A helical minibinder against a bacterial nucleotidyltransferase domain

A tyrosine, part hydrophobic ring and part hydrogen-bonding hydroxyl, stands where a helix meets a strand in the target, a bacterial nucleotidyltransferase domain-containing protein. Along the helix run nonpolar side chains and a second tyrosine, flanked by acidic residues.

The target sequence is: MVAAESEIVVIALIVDNTVQIAELCRRQIVRKLEVFGSATTDRFDSATSDVDMIVDLEPYSDDIADRYLDLAYGLEEILGRSVDLITSRSIRNPYFRLAVDSQRETVYEDVNREAAA

The starting binder, of 92 residues, is: QKDEESAAEIKAREAIVNTLERKVAKLEKASSGNEKAKLKHVRKHINLFQIFAEAFENDPAASRKLYRRIERLLKRLKKLAKKVEAEIKRRQ

Predicted structure:
């Protein structure tokens, strides 16, 4: 039996929508968007799983709340499911941070800007 | 760090909190024919505010007054969510 090459469902879901995600990220001035957790594994359940993402929206500006909300709703619309969108600075639990850092993959990065130190 | 950079960071954080306050006031005043959709919208704001509260708590540029303003706004959002939840339940 030739097994079809197993693609992780969320990876395929993200790959199929890369253009739309990139356009949204450019509109919302996203510096970097990453996915983590089950979305980076073959354990993703297409019927029930939320997509967990990390966003870098720095620098802070008075429109950052609108950018965050528009990004979060836009990602849910593109991906057809709930998206749990957090920032690196909001990760406080060191055990959770370690787990996240071992399972994060870049979805979008603005190549025209260097990350702030 | 230079004082000029610190002052700019403080002003940016203050502007964020002012924007958050306007969003809470707008949500409290909004009429909605779809209470379930309103609840989802309020809960996304709660998530947003929690993210900023945690970020500001550890940020040396954020004043204690700004952090407490976000906490008060978060309480208002949670109260609004409970009100909307109760209305959904009443209509069942």
């Amino acid at each position: 039996m030739v097994a079809a090459e197993s693609e992780i469902v969320v990876i395929a879901l993200i790959v199929d929508n890369t253009v739309q995600i990139a356009e949204l990220c450019r509109r919302q001035i996203v510096r970097k968007l990453e996915v983590f957790g089950s979305a980076t594994t073959d354990r993703f359940d297409s019927a029930t799983s939320d997509v967990d993402m990390i966003v870098d929206l720095e620098p802070y500006s008075d429109d950052i709340a609108d950018r965050y909300l528009d990004l979060a709703y836009g990602l849910e619309e593109i991906l057809g499911r709930s998206v749990d969108l957090i920032t690196s600075r909001s990760i406080r639990n060191p055990y959770f941070r370690l787990a996240v850092d071992s399972q994060r993959e870049t979805v979008y990065e603005d190549v025209n800007r260097e990350a702030a130190a | 760090q230079k004082d000029e950079e610190s002052a700019a960071e403080i002003k940016a954080r203050e502007a964020i909190v002012n924007t958050l306050e306007r969003k809470v006031a707008k949500l409290e005043k909004a009429s909605s024919g779809n209470e379930k959709a309103k609840l989802k919208h309020v809960r996304k704001h709660i998530n947003l505010f929690q993210i900023f509260a945690e970020a500001f708590e550890n940020d040396p540029a954020a004043s204690r007054k700004l952090y407490r303003r976000i906490e008060r706004l978060l309480k208002r959002l949670k109260k609004l969510a409970k009100k909307v939840e109760a209305e959904i339940k009443r209509r069942q």

All structures and effects on binding described here are computed from a prediction of the complex, and none is measured.

Two binder helices form the starting interface. From the first, Ile16 rests against target Tyr60 and Ile64, and Lys23 pairs with target Asp66. From the second, Leu48, Ile51 and Phe52 cover the surface around target Ile64 and Tyr68, while Lys40 and Lys44 pair with target Glu76. Each candidate is made from the best design so far, called the reference, and compared with it. All mutations are in the binder.

Candidate 1. With Thr19→Ile and Ile51→Leu in place, the binder is predicted to underperform the reference. Thr19, on the first helix, only grazes target Asp62 and Ala65, whereas Ile51 lies against target Tyr68 and Thr87. Leucine keeps the volume of isoleucine but moves its branch point, which may spoil the fit. No reliable pose emerges, however, and either mutation could be responsible.

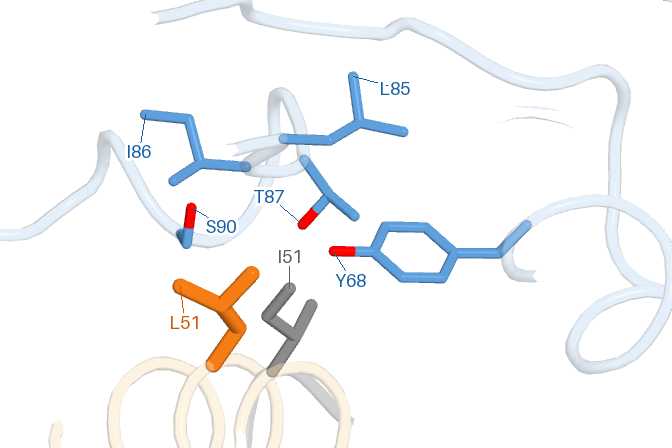
Ile51→Leu beside target Tyr68 and Thr87, with the old side chain in gray, the new one in orange and target residues in blue. These views use one predicted model apiece and draw its polar contacts as dashes; a bond that most other predictions lack is treated as absent in the text.

Candidate 2. If Ile51→Tyr and Phe52→Trp are engineered into this binder, the target is expected to find it a looser partner. In the reference, Phe52 sits against target Tyr60 and Ile64, next to the patch covered by Ile51. Enlarging two adjacent side chains could crowd the interface, although the candidate is placed too uncertainly to show this.

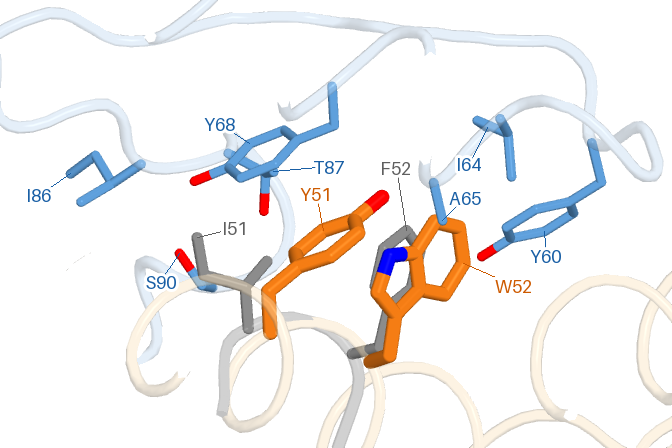
Ile51→Tyr and Phe52→Trp, with target Tyr60, Ile64, Tyr68 and Thr87.

Candidate 3. Predicted affinity for Thr19→Ile with Lys44→Arg is compromised. Lys44 lies along target Tyr73 while forming its salt bridge to Glu76. Arginine preserves the charge in a broader, flatter group, but its contacts cannot be assigned with confidence. Thr19→Ile is common to this setback and the first, yet is isolated in neither. The starting design remains the reference.

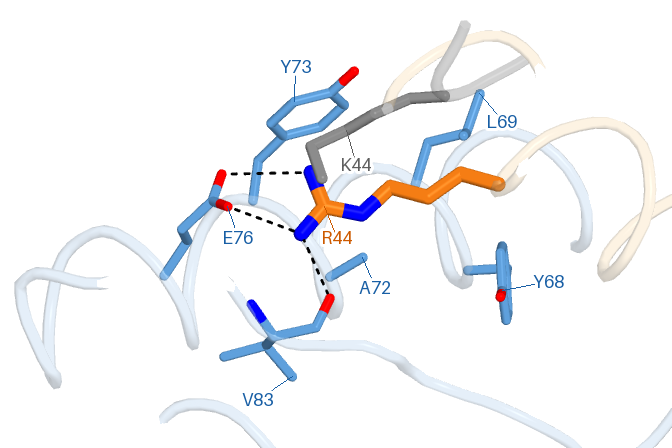
Lys44→Arg, with target Ala72, Tyr73 and Glu76.

Candidate 4. With Ala12→Leu and Ile51→Gln in place, the binder is computed to outperform the reference. On the first helix, Ala12 scarcely reaches target Tyr60, while leucine settles against both Tyr60 and Ser61 in that loop. Gln51 exchanges nonpolar contact for hydrogen bonds to target Tyr68 and Ser90 and to the backbone of Leu85 and Thr87. Binder Asn47 also gains a hydrogen bond to target Tyr68. An amide both donates and accepts, which plausibly suits a strand bordered by hydroxyls, though the credit cannot be divided between the mutations. Both are carried forward.

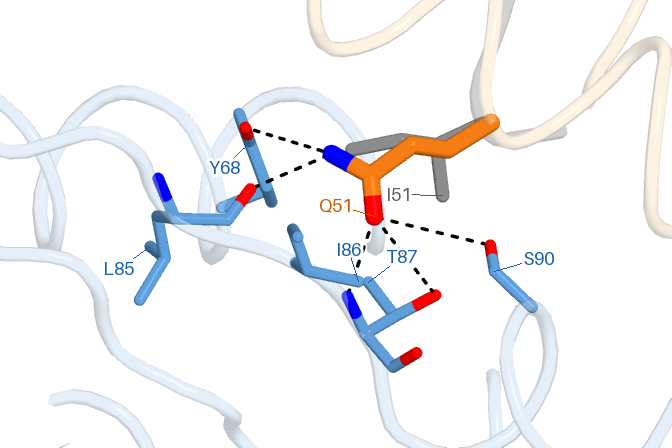
Ile51→Gln among target Tyr68, Leu85, Thr87 and Ser90.

Candidate 5. If Lys40→Ser is introduced, the target is predicted to find the binder an essentially unchanged partner. Serine gives up the salt bridge to target Glu76 and makes no lasting contact, while binder Lys44 gains contact with target Ala72. The lost ion pair appears to be worth little, as is common where water competes for the charges. The reference keeps Lys40.

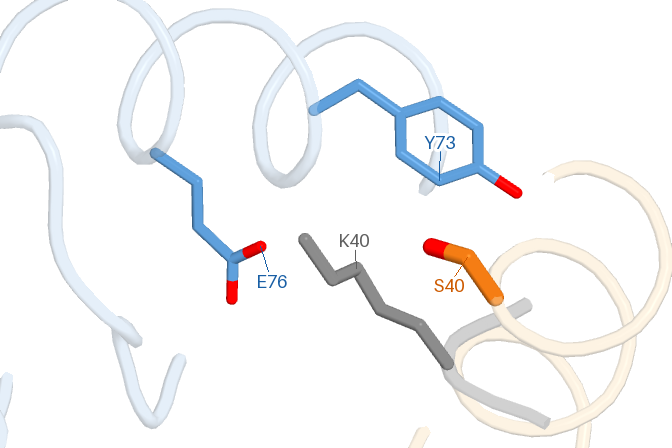
Lys40→Ser, with target Tyr73 and Glu76.

Candidate 6. Modelled affinity for Lys23→Ala with Gln51→Met is reduced. Alanine loses both the salt bridge to target Asp66 and the contact with Ala65 and Leu69. Methionine fits against target Tyr68 and the strand from Leu85 to Thr87, but the glutamine's hydrogen bonds disappear, as does the bond from binder Asn47 to Tyr68. The added packing, including that of binder Ile16 on target Tyr60, apparently fails to repay the combined losses.

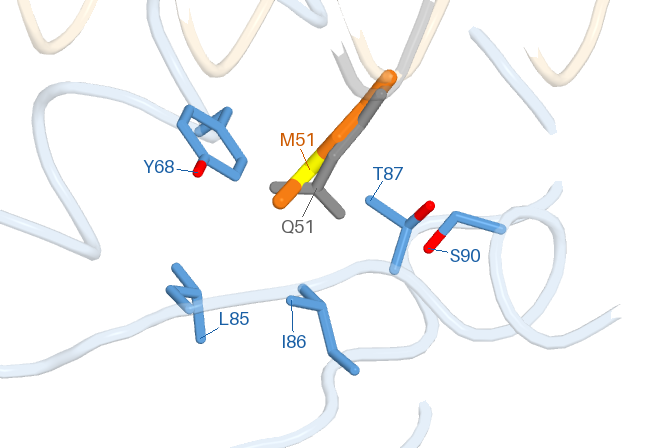
Gln51→Met beside target Tyr68, Leu85, Ile86 and Thr87.

Candidate 7. With Lys23→Ile and Leu48→Val in place, the binder is predicted to fall far below the reference. Leu48 ordinarily spans target Ala65, Tyr68 and Leu69, adjoining the patch covered by Lys23. Valine has less reach, isoleucine cannot pair with target Asp66, and both are β-branched residues less suited to a helix than those they replace. Any of these factors may contribute, since no dependable pose is available to distinguish them.

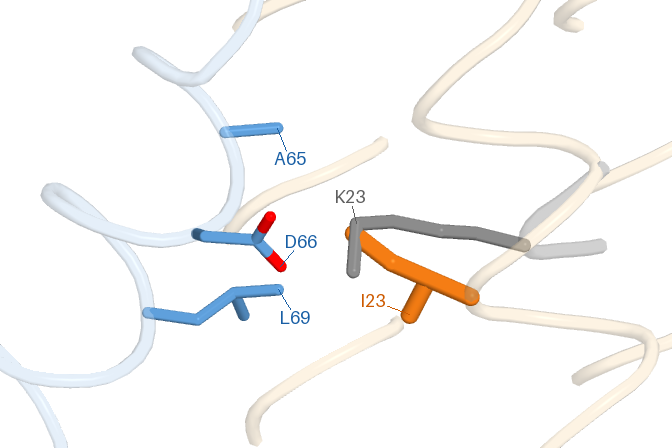
Lys23→Ile, with target Ala65, Asp66 and Leu69.

Candidate 8. If Arg13→Lys is built into the first helix, the target is expected to hold the binder about as tightly as before. Arg13 lies close to target Arg89, and lysine leaves a positive charge in the same neighborhood. Any repulsion presumably persists, so the value of removing the charge is untested. The mutation is not retained.

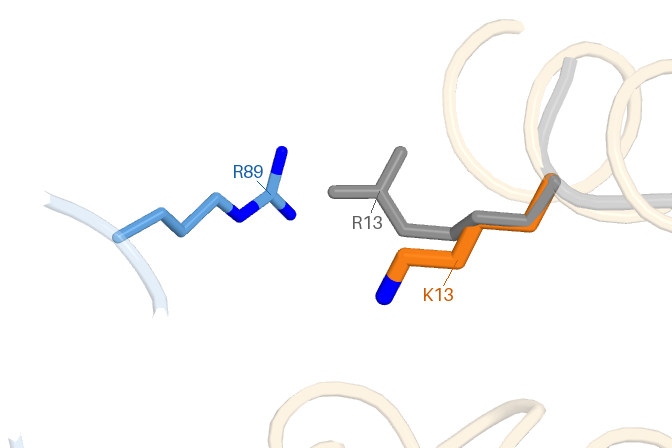
Arg13→Lys near target Arg89.

Candidate 9. Computed affinity for His45→Val with Gln51→Arg is severely compromised. His45, on the second helix, touches target Leu69, whereas valine finds no stable partner. The binder adopts a different pose, in which Arg51 forms salt bridges with target Asp50 and Asp84 in place of the glutamine's hydrogen bonds. Arginine may be too long for the original site, although the loss at position 45 could also matter. New salt bridges alone are a poor guide to the quality of an interface.

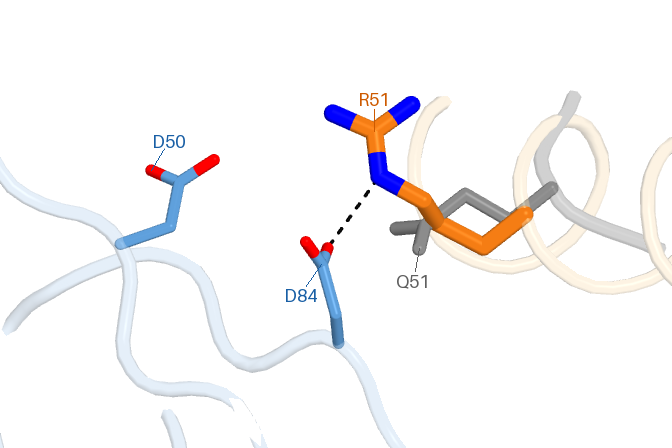
Gln51→Arg, with target Asp50 and Asp84 and the old binder superimposed on the new pose.

Candidate 10. With Lys40→Arg and His41→Arg in place, the binder is predicted to surpass the reference. The contacts do not readily explain this. Arg40 only brushes target Glu76, where lysine forms a salt bridge, and Arg41 only brushes target Tyr73, where histidine packs and hydrogen-bonds. Nearby on the second helix, Lys44 does gain a hydrogen bond to the backbone of target Val83. Both arginines enter the reference.

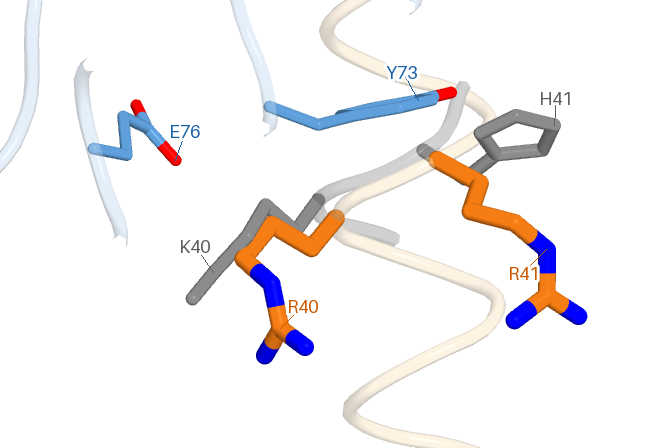
His41→Arg and Lys40→Arg, with target Tyr73 and Glu76.

Candidate 11. If Arg40→Gln and Gln51→Lys are introduced, the target is expected to find the binder a far looser partner. Gln40 loses a marginal contact with target Glu76. The pose changes, and Lys51 pairs with target Asp50 and lies against Asp84, abandoning the hydrogen bonds around Tyr68. Because position 40 tolerates serine in candidate 5, suspicion falls mainly on position 51, where both positive side chains accompany a different pose and a large predicted loss.

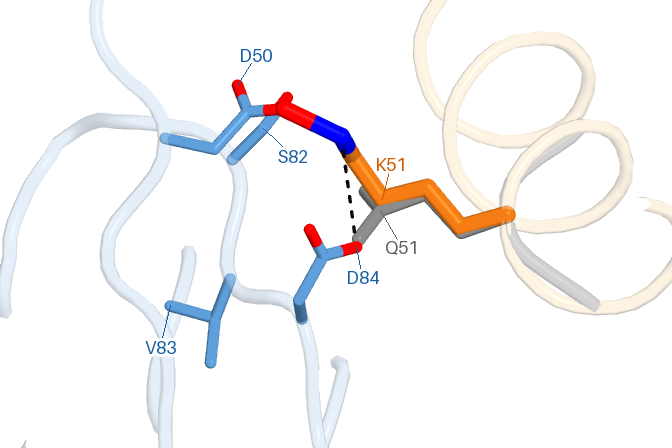
Gln51→Lys, with target Asp50 and Asp84 and the old binder overlaid on the new pose.

Candidate 12. Predicted affinity for Leu12→Arg with Glu54→His is sharply lower. Arg12 loses the leucine's contact with target Tyr60 and Ser61, and His54, on the second helix, loses the glutamate's faint contact with target Ser90. The binder shifts: its Phe52 moves onto target Tyr68 and Thr87, its Ile16 leaves target Ile64, and its Lys23 leaves target Ala65 and Asp66. This suggests that Leu12 helps seat the first helix, though its effect is not isolated.

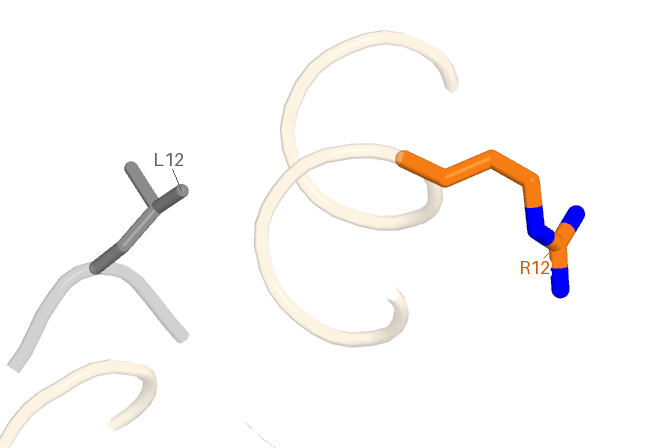
Leu12→Arg, with the old binder superimposed on the new pose and no target residue near enough to draw.

Candidate 13. With Glu9→Thr and Arg41→Pro in place, the binder roughly matches the reference in predicted binding. Position 9, on the first helix, makes no persistent contact in either form, and proline skims target Tyr73 much as arginine does. Binder Arg40 gains contact with target Tyr73 and a salt bridge to Glu76, and binder Ile16 meets target Tyr60, while binder Lys44 loses its packing on target Glu76 and its bond to Val83. These changes may cancel. The tolerance of proline in a helix is notable, but neither mutation is kept.

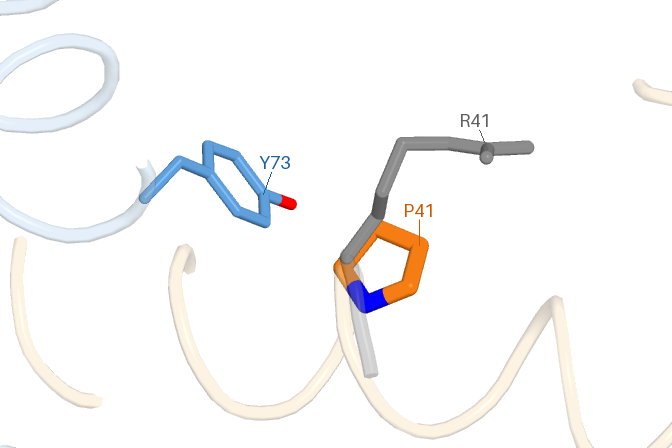
Arg41→Pro beside target Tyr73.

Candidate 14. If Lys44→Ile is engineered into this binder, the target is predicted to find it a far tighter partner. Lysine contacts target Ala72, Tyr73 and Glu76, with a salt bridge to the last and a hydrogen bond to the Val83 backbone. Isoleucine retains only the packing against Ala72 and Tyr73, yet as the sole mutation it accounts for the gain. A methyl group and an aromatic ring probably favor a compact hydrocarbon neighbor, which covers them without the cost of stripping water from a charge. Ile44 joins the reference.

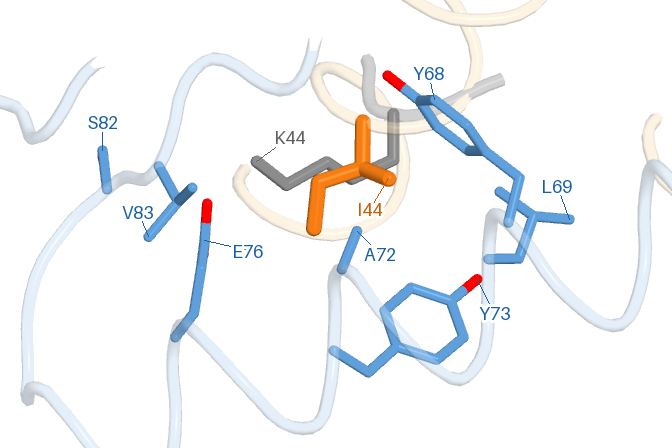
Lys44→Ile, with target Ala72, Tyr73, Glu76 and Val83.

Candidate 15. Modelled affinity for Thr19→Glu with Leu20→Val is greatly diminished. Both original residues sit at the limit of contact with target Ala65. In a shifted pose, both replacements meet target Leu69, and Glu19 comes close to the like charge of target Asp66. Binder Ala8 and Glu9 pick up contacts with target Tyr60, but binder Leu12 leaves the loop and Ile16 leaves target Ile64. Repulsion between carboxylates is a plausible cause, with a contribution from valine not excluded.

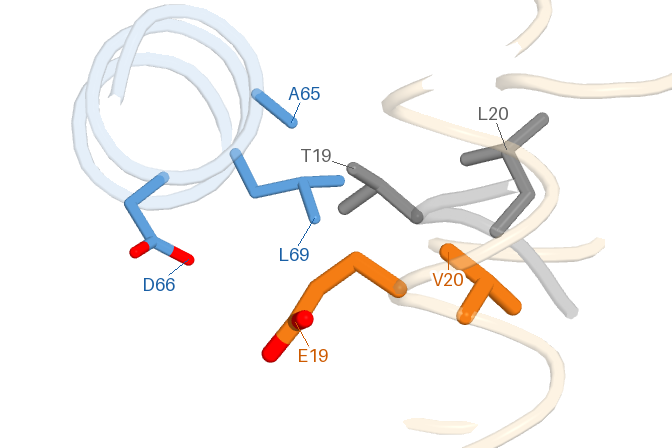
Thr19→Glu and Leu20→Val, with target Ala65, Asp66 and Leu69 and the old binder overlaid on the new pose.

Candidate 16. With His45→Asn in place, the binder is computed to perform about as well as the reference. Asparagine keeps the contact with target Leu69 and adds a hydrogen bond to Tyr73, while binder Lys23 loses packing against target Ala65 and Asp66. The new bond may merely offset that loss, or replace a bond to water. His45 stays.

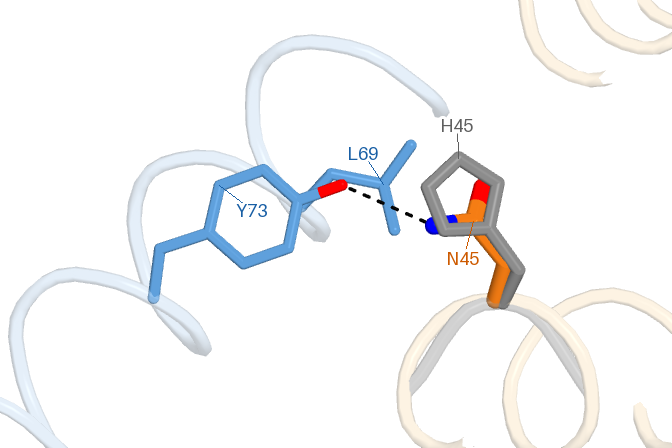
His45→Asn, with target Leu69 and Tyr73.

Candidate 17. If Leu12→Lys and Lys23→Tyr are introduced, the target is expected to find the binder a much looser partner. Leu12 rests on target Ser61 and Asp62 in the reference, whereas lysine hardly reaches the loop. Tyr23 still covers target Ala65 and Leu69, but offers Asp66 a hydrogen bond in place of a salt bridge. Binder Asn47 also loses its bonds to target Tyr68 and the Leu85 backbone. Either mutation may be responsible, and each echoes earlier losses involving the same position.

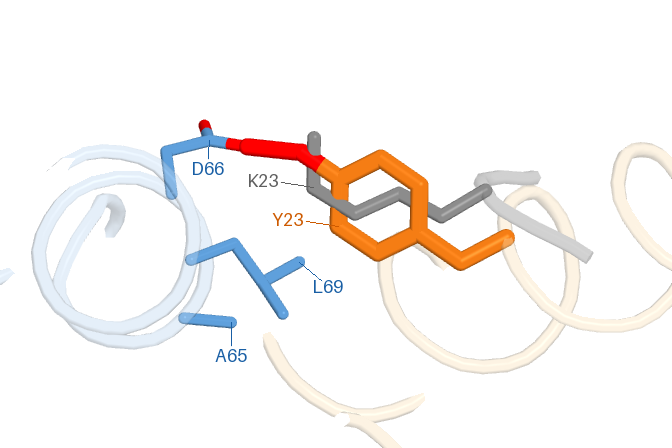
Lys23→Tyr, with target Ala65, Asp66 and Leu69.

The best design overall is candidate 14, which carries Ala12→Leu, Lys40→Arg, His41→Arg, Lys44→Ile and Ile51→Gln. Its interface is modelled with confidence, and it is predicted to bind far better than the starting design.

Its sequence is: QKDEESAAEIKLREAIVNTLERKVAKLEKASSGNEKAKLRRVRIHINLFQQFAEAFENDPAASRKLYRRIERLLKRLKKLAKKVEAEIKRRQ

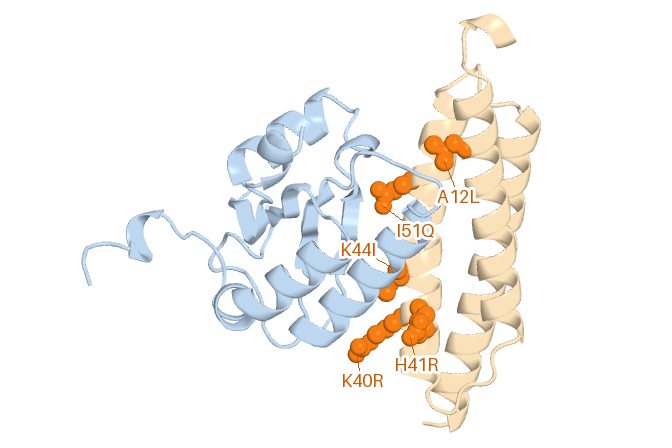
The whole final complex, with the target in pale blue, the binder in pale orange and the side chains that differ from the start as orange spheres.

The predictions favor a binder that presents nonpolar side chains to the target's helix and neutral hydrogen-bonding groups to its strand. The clearest preference is for isoleucine at binder position 44, over target Ala72 and Tyr73. Binder Leu48, Phe52 and Ile16 continue the nonpolar surface toward target Ile64, and Leu12 extends it onto the loop. The amides of binder Gln51 and Asn47 engage target Tyr68 and the strand backbone, while binder Lys23 supplies both packing and a countercharge for target Asp66. Support for the choices at positions 12, 23, 48 and 51 comes from paired mutations and is correspondingly less certain. Binder positions 40, 41 and 45 appear more permissive, although the two arginines are favored as a pair.

With the same caution, the predictions disfavor a positive charge at binder position 12 or 51, a hydrophobic replacement for Gln51, larger aromatics at 51 and 52 together, a shorter side chain at 48, loss of the lysine at 23, and isoleucine or glutamate at 19. On this target, they favor keeping the pose and matching the polarity of each patch over simply adding salt bridges.